A proline in a loop of the target, 2,3,4,5-tetrahydropyridine-2,6-dicarboxylate N-acetyltransferase, sat where both chains of this antibody Fv converged. Every structure and binding outcome here came from prediction, and nothing was measured.

Target: MGKNYVDIEDGRGGTLRYRKHANGRGLIAHGAKVHPQAVVEAGAYVEPGAKVGAGAHVARGAWIEPEAIVGVNARIEAHAHIGQGAVIGDGATIGVRTEIGTGAHIARGAKIGDDETVAAGMNLDTDRKGLWLAA

Starting Fv: VH: QVQLQESGAGLVKPSETLSLTCGVAGGSINNYAWSWIRQPPGKGLEWIGEIFNTGNTMYNPSLKSRVTISVDTSKSQFSLKLSSVTAADTAVYYCAREGRIGAVYYGFDYWGQGTLVTVSS VL: DIQMTQSPSILSASVGDRVTITCRASQSTDDYLAWYQQKPGKAPTLVIYIASKLQSGVPSRFSGTESGTEFTLTISSLQPDDFATYYCQQYESSSWTFGQGTKLEIK

A model of the two together, with the target as the first chain:
Amino acid sequence: MGKNYVDIEDGRGGTLRYRKHANGRGLIAHGAKVHPQAVVEAGAYVEPGAKVGAGAHVARGAWIEPEAIVGVNARIEAHAHIGQGAVIGDGATIGVRTEIGTGAHIARGAKIGDDETVAAGMNLDTDRKGLWLAA
Amino acid sequence: QVQLQESGAGLVKPSETLSLTCGVAGGSINNYAWSWIRQPPGKGLEWIGEIFNTGNTMYNPSLKSRVTISVDTSKSQFSLKLSSVTAADTAVYYCAREGRIGAVYYGFDYWGQGTLVTVSS
Amino acid sequence: DIQMTQSPSILSASVGDRVTITCRASQSTDDYLAWYQQKPGKAPTLVIYIASKLQSGVPSRFSGTESGTEFTLTISSLQPDDFATYYCQQYESSSWTFGQGTKLEIK
């Protein structure tokens, strides 16, 4: 009996089934959608309902919480946390150990440094023609 | 509208390298994945490989020892090289874009018209 | 690799018929399944994506469904323009594979 999945406790008394991503060996929950061209390194997790676009890089120890969206070509550095339902725009970079709050929106191309915290619900979306954060 | 156009030699000798270029017009090459697909005369479709505009590639395992796909974003082009060709590599070669809605990807939404490459002495 | 097996290889039908083409995956593809139509001498065109969603510009007589590893393309009332070869394609794994094709011919 060959198994392509790992069952892990979900903190609510149940279990979640994960598969190892071919490109990097990180764990992808059932119900997540990760492009094969994305890199998800070993030690990273992509949770149910999360989406990771082509060319994105989810580094070792990073955690992509449920329903979060990691845009095409975005970079999530080591041990970063992407909060539930947060949206990381195409090409954005999230620094090492940075925490992106629940439901936050990070504009395309934005560069968020290491050891930062972005508040829940913060909207850095360029669609509003306002705030643009770049390195 | 995005338009794709294959170009390259239509006749290649056995053991040589097949080389094709796909020009992308009417849209950005950036932030999309781009594929080569081939179809031998009278037969089905075979995916060869794809490249993301950053240079990352993914190849069909049955071909990967002979395939190189590259991209030149400044020229809005990507290319295919297939080495050590035989008559079995005779096919119509298509370039195509992988469609997406945000981070969610779906099949190939734009295709070139295709170019026949014949491998013959 | 996920292998895609289409059936039937050839389907003969008349204008107005309801037709169904089946594609079976060797392992789960989730809903990462597309259908293409190809007419002679032309590139394939996308008909269905994400197993069941209709591509823009495709007539509503086309539909896709899934059940486990089995996917279907249905044309509810066949029109003359629908005679073509149809391919399914999985895009869940790191090696994208097509079914061998179904030629839909006029009876």
């Amino acid at each position: 009996m060959g198994k392509n999945y790992v069952d892990i406790e979900d903190g609510r008394g149940g279990t979640l089934r994960y598969r190892k991503h071919a490109n990097g060996r990180g764990l992808i929950a059932h119900g997540a959608k990760v492009h094969p061209q994305a890199v998800v390194e070993a030690g990273a997790y992509v949770e149910p309902g999360a989406k990771v676009g082509a060319g994105a890089h989810v580094a070792r120890g990073a955690w992509i919480e449920p329903e979060a969206i990691v845009g095409v070509n975005a970079r999530i550095e080591a041990h970063a946390h992407i909060g539930q339902g947060a949206v990381i725009g195409d090409g954005a970079t999230i620094g090492v150990r940075t925490e992106i709050g629940t439901g936050a929106h990070i504009a395309r191309g934005a560069k968020i440094g290491d050891d930062e915290t972005v508040a829940a619900g913060m909207n850095l979306d360029t669609d509003r023609k306002g705030l643009w954060l770049a390195a | 509208q995005v338009q794709l156009q294959e170009s390259g030699a239509g006749l290649v000798k056995p053991s040589e390298t097949l080389s094709l270029t796909c020009g992308v017009a009417g849209g950005s090459i950036n932030n999309y994945a781009w594929s080569w697909i081939r179809q031998p005369p009278g037969k089905g479709l075979e995916w060869i490989g794809e490249i993301f505009n950053t240079g990352n590639t993914m190849y069909n395992p049955s071909l990967k020892s002979r395939v190189t796909i590259s991209v030149d974003t400044s020229k809005s082009q990507f290319s295919l090289k297939l080495s050590s060709v035989t008559a079995a590599d005779t096919a119509v070669y298509y370039c195509a874009r992988e469609g997406r809605i945000g981070a969610v990807y779906y099949g190939f939404d734009y295709w070139g018209q295709g170019t026949l490459v014949t491998v013959s002495s | 690799d996920i292998q895609m097996t289409q059936s039937p290889s050839i389907l003969s039908a008349s204008v107005g018929d309801r037709v169904t083409i089946t594609c079976r995956a060797s392992q789960s593809t989730d809903d990462y399944l597309a259908w293409y139509q190809q007419k002679p001498g032309k590139a394939p065109t996308l008909v269905i994506y994400i197993a069941s969603k209709l591509q823009s510009g495709v007539p509503s007589r086309f539909s896709g469904t899934e059940s486990g590893t089995e996917f279907t393309l249905t044309i509810s009332s066949l029109q003359p323009d629908d005679f073509a070869t149809y391919y399914c394609q999985q895009y869940e794994s790191s090696s994208w594979t097509f079914g061998q094709g179904t030629k839909l011919e006029i009876k």

Numbering runs sequentially along each chain and follows no antibody scheme. The proline, target Pro36, lay between His35 and Gln37 and touched heavy-chain Met58, heavy-chain Tyr105 and light-chain Trp96. The site also included target Lys33 and Lys51 and a small nonpolar patch around Ala54 and Val72. Each trial was compared with its parent, the best design up to that point.

## Trial 1: light-chain Ser94

Light-chain Ser94→Asp was predicted to rank below the parent. This CDR-L3 serine had only grazed target Pro36, and the variant could not be placed reliably on the target. Such a faint original contact did little to explain the drop.

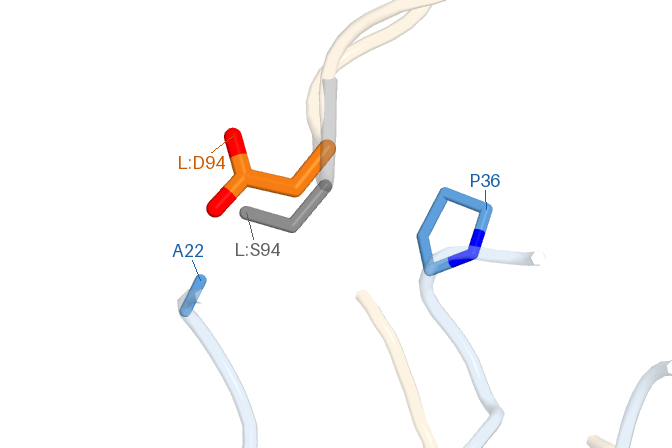
Light-chain Ser94→Asp beside target Ala22 and Pro36, with the old side chain gray, the new one orange and target residues blue. Here and below, any dashes link polar atoms that lie close in one sampled model; the text follows the consensus of the predictions, so the two can differ.

## Trial 2: heavy-chain Phe52

Following heavy-chain Phe52→Tyr, the Fv was expected to bind far less tightly. The CDR-H2 phenylalanine had rested against target Ala54, Gly55, Val72 and Asn73, whereas tyrosine gave no dependable complex. Its extra hydroxyl may have found neither room nor a partner there.

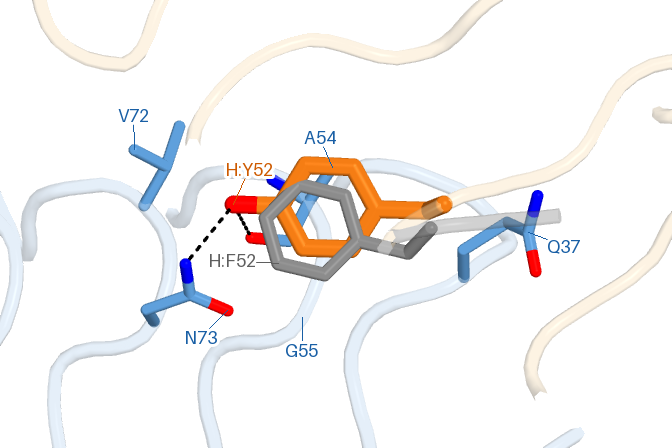
Heavy-chain Phe52→Tyr with target Gln37, Ala54, Gly55, Val72 and Asn73.

## Trial 3: heavy-chain Ala103

With heavy-chain Ala103→Leu, modelled binding ended up far worse. The CDR-H3 alanine had sat against target Lys51, and the leucine variant's placement was uncertain. A space suited to a methyl group probably could not take a branched side chain.

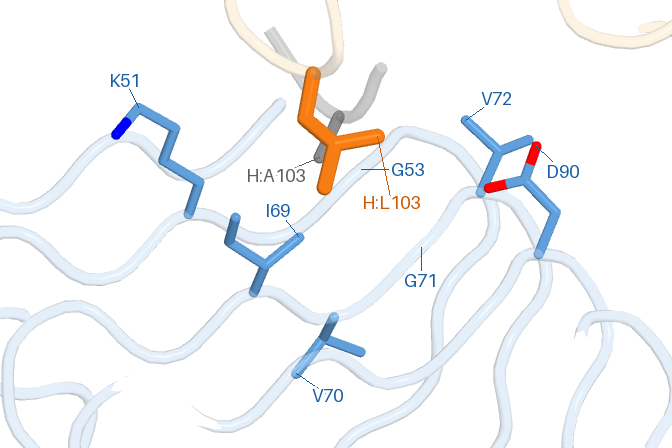
Heavy-chain Ala103→Leu among target residues including Lys51, Ile69, Val72 and Asp90.

## Trial 4: light-chain Glu92

Once light-chain Glu92→Ile was present, the predicted hold loosened sharply. The CDR-L3 glutamate had formed a salt bridge with target Arg19. Isoleucine cannot pair with a charge, which may be why no convincing binding mode emerged.

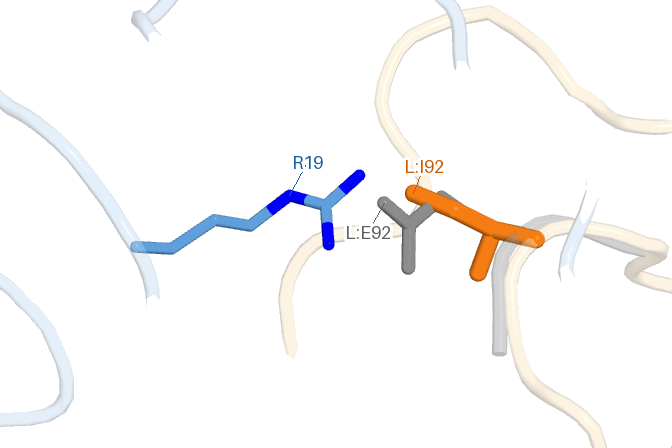
Light-chain Glu92→Ile near target Arg19, with the variant laid onto the parent's pose.

## Trial 5: heavy-chain Tyr105

Heavy-chain Tyr105→Met fell below the parent in the computed ranking. The CDR-H3 tyrosine had lain against target His35 and Pro36, while the methionine's contacts could not be established. Flat aromatic rings pack well with histidine and proline, and a flexible chain was probably a poor replacement.

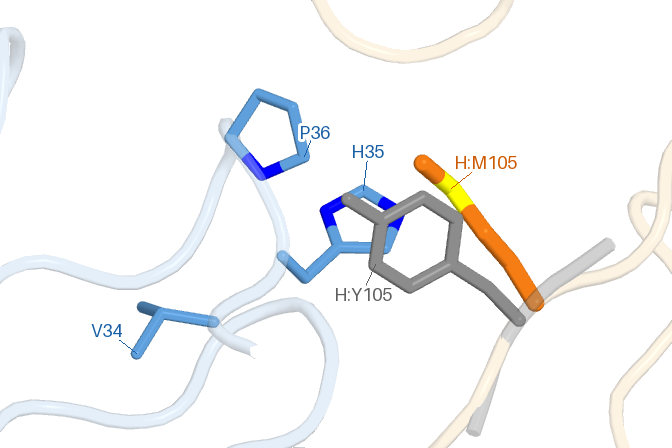
Heavy-chain Tyr105→Met beside target Val34, His35 and Pro36.

## Trial 6: light-chain Asp31

After light-chain Asp31→Lys, binding was predicted to be much weaker. The CDR-L1 aspartate had made a salt bridge with target Lys33, and the variant yielded no trustworthy complex. Reversing the charge likely turned attraction into repulsion.

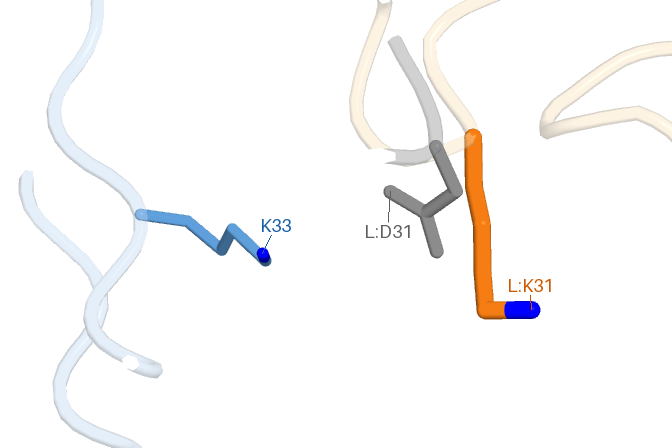
Light-chain Asp31→Lys with target Lys33.

## Trial 7: heavy-chain Asn53

As for heavy-chain Asn53→Ser, modelled binding came out better, and the variant became the parent. Neither residue at this CDR-H2 position touched the target consistently, so contacts did not explain the gain. An indirect effect on loop shape was possible.

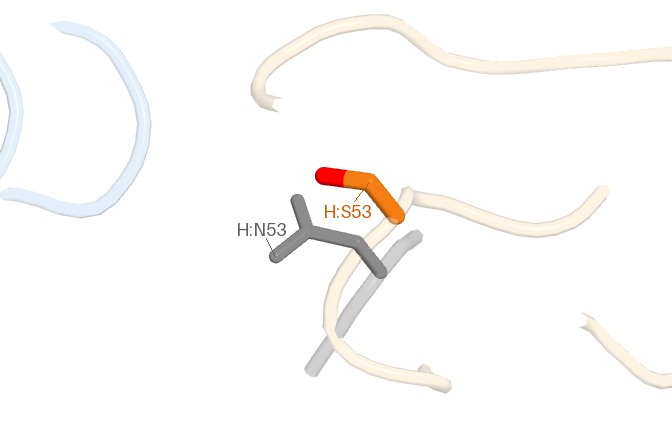
Heavy-chain Asn53→Ser, with no target residue close enough to be drawn.

## Trial 8: light-chain Asp30

With light-chain Asp30→His in place, the expected grip slackened greatly, and the Fv had no well-defined position. This CDR-L1 aspartate had formed a salt bridge with target Lys33 in the starting design but only brushed it in the current parent. That contact alone hardly explained so large a loss, though negative charge near the lysine may still have mattered.

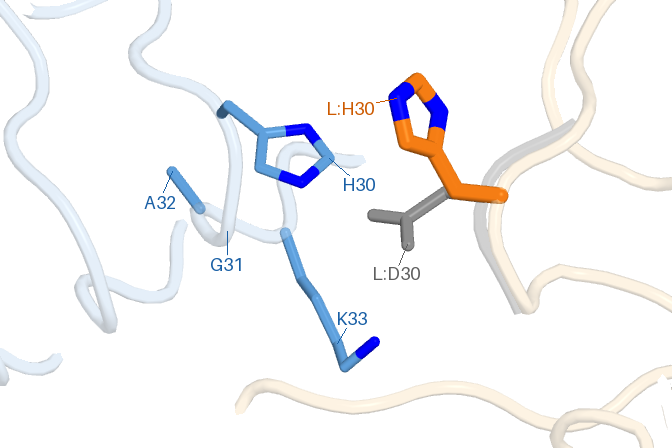
Light-chain Asp30→His laid onto the parent's pose, near target His30, Gly31, Ala32 and Lys33.

## Trial 9: heavy-chain Met58

Heavy-chain Met58→Arg was predicted to be about level with the parent and was not kept. Both side chains leaned from CDR-H2 onto target Pro36 and Gln37. Arginine's aliphatic stem apparently stood in for methionine, while its charge gained no partner on the target.

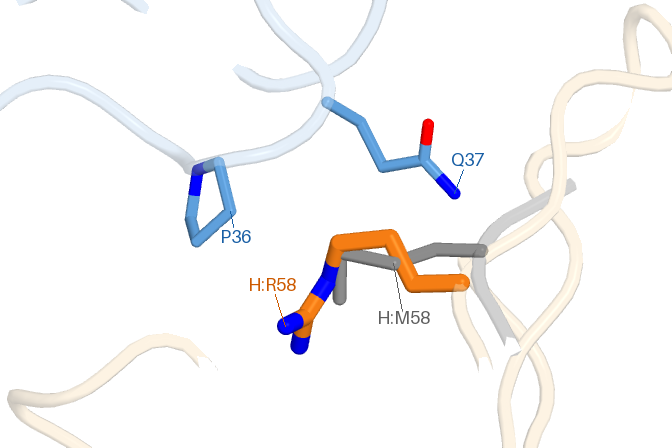
Heavy-chain Met58→Arg beside target Pro36 and Gln37.

## Trial 10: heavy-chain Phe52

Following heavy-chain Phe52→Leu, the Fv was expected to bind more tightly, and the substitution was carried forward. Where phenylalanine had covered target Ala54, Gly55, Val72 and Asn73, leucine met Gln37 and Ala54. Heavy-chain Asn31 also gained a hydrogen bond to target Asn73. Together with the tyrosine result, this suggested a cramped spot where a smaller nonpolar residue let neighbouring CDR-H1 settle against the target.

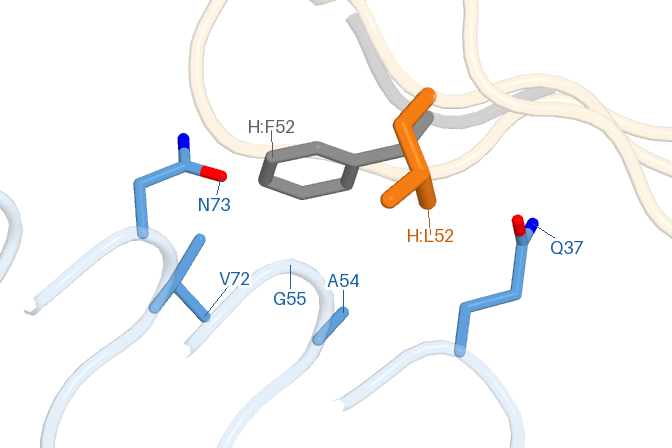
Heavy-chain Phe52→Leu with target Gln37, Ala54, Gly55, Val72 and Asn73.

## Trial 11: light-chain Ser94

When light-chain Ser94→Asp was tried on this newer parent, modelled binding stayed about the same, and serine was retained. Serine had skimmed target Pro36, and aspartate lightly touched both Ala22 and Pro36. The penalty seen in trial 1 therefore seemed to depend on the rest of the Fv.

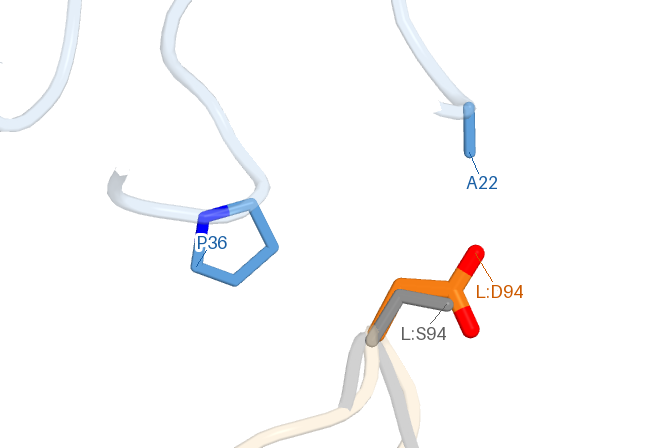
Light-chain Ser94→Asp near target Ala22 and Pro36.

## Trial 12: heavy-chain Asn31 and Ala33

With heavy-chain Asn31→Gly and Ala33→Leu both present, the predicted hold weakened drastically, leaving no reliable complex. In the parent's CDR-H1, Asn31 had hydrogen-bonded to target Asn73, while Ala33 had made no lasting target contact. Glycine may have cost that bond or loosened the loop, and leucine may have crowded its neighbours, but the two effects could not be separated.

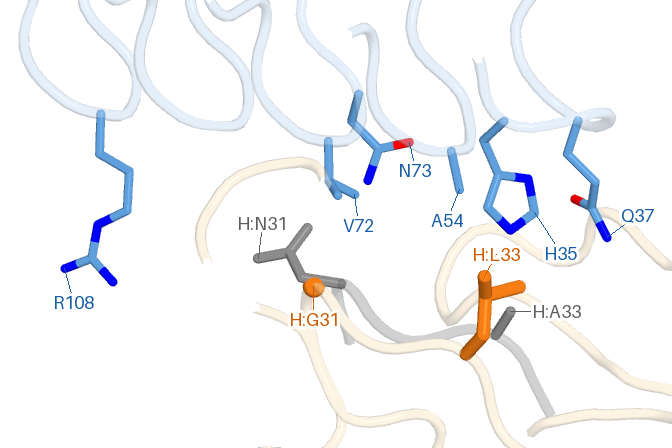
Heavy-chain Asn31→Gly and Ala33→Leu with target residues including His35, Gln37, Ala54 and Asn73.

## Trial 13: heavy-chain Val104 and light-chain Thr29

Heavy-chain Val104→Glu together with light-chain Thr29→Ile was computed to rank above the parent, and both were kept. The CDR-H3 valine had nestled against target Lys33 and Lys51, and glutamate preserved that packing while adding salt bridges to both. Light-chain position 29 made no persistent target contact before or after. The salt bridges offered a plausible explanation, although this trial isolated neither substitution.

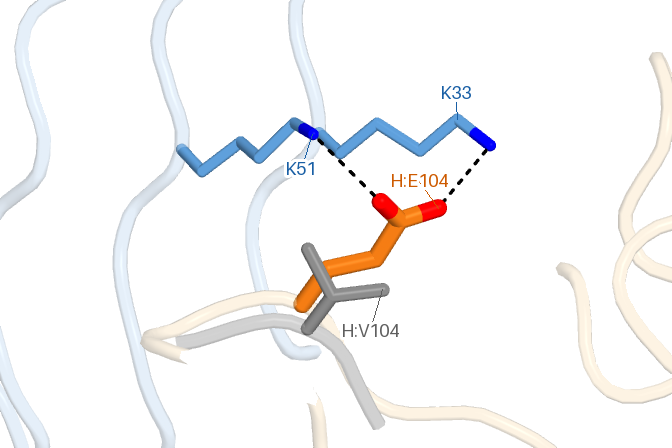
Heavy-chain Val104→Glu with target Lys33 and Lys51.

## Trial 14: heavy-chain Glu104

After heavy-chain Glu104→Phe, binding was predicted to be less tight, so glutamate stayed. Phenylalanine still lay against target Lys33 and Lys51 but lost the salt bridges, and a regained bridge from light-chain Asp30 to target Lys33 did not make up the difference. Since light-chain Ile29 was unchanged, this supported a role for the glutamate's charge beyond packing alone.

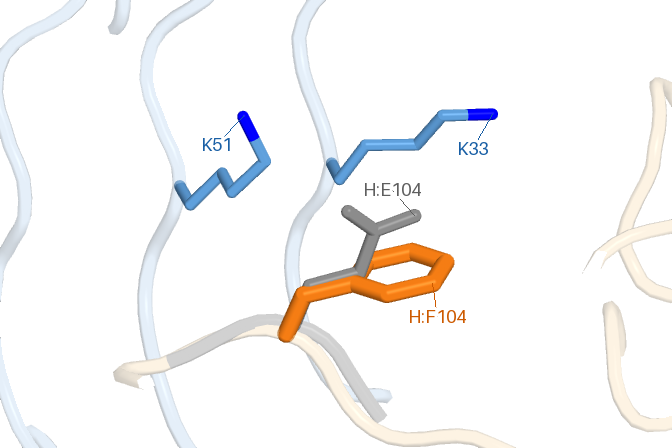
Heavy-chain Glu104→Phe with target Lys33 and Lys51.

## What the predictions favored

The best design was the trial 13 variant, predicted to rank far above the start. It carried heavy-chain Phe52→Leu, Asn53→Ser and Val104→Glu, plus light-chain Thr29→Ile.

Final Fv: VH: QVQLQESGAGLVKPSETLSLTCGVAGGSINNYAWSWIRQPPGKGLEWIGEILSTGNTMYNPSLKSRVTISVDTSKSQFSLKLSSVTAADTAVYYCAREGRIGAEYYGFDYWGQGTLVTVSS VL: DIQMTQSPSILSASVGDRVTITCRASQSIDDYLAWYQQKPGKAPTLVIYIASKLQSGVPSRFSGTESGTEFTLTISSLQPDDFATYYCQQYESSSWTFGQGTKLEIK

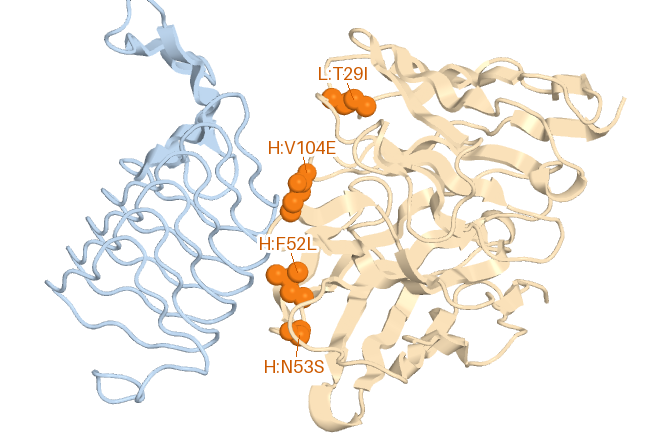
The whole final complex, with the target pale blue, the binder pale orange and side chains that differ from the start as orange spheres.

The predictions favored acidic side chains facing the target's lysines: heavy-chain Glu104 against Lys33 and Lys51, and light-chain Asp31 against Lys33, with light-chain Tyr32 packed alongside. They also favored keeping light-chain Asp30 and Glu92, although neither held a steady contact in the final complex.

Around the proline, the models preferred an aromatic ring at heavy-chain 105 against target His35 and Pro36, and accepted either methionine or arginine at heavy-chain 58. Near target Ala54 they favored a medium-sized nonpolar residue at heavy-chain 52, with serine next to it and heavy-chain Asn31 reaching target Asn73. Heavy-chain Glu50 and Glu98 hydrogen-bonded to target Gln37 and His35 respectively, and heavy-chain Arg100 paired with target Asp90, but none of these was varied.

The changes to avoid, by these predictions, were removing or reversing the light-chain negative charges at 30, 31 and 92, making heavy-chain 104 nonpolar, giving up the ring at heavy-chain 105, and adding bulk at heavy-chain 52 or 103.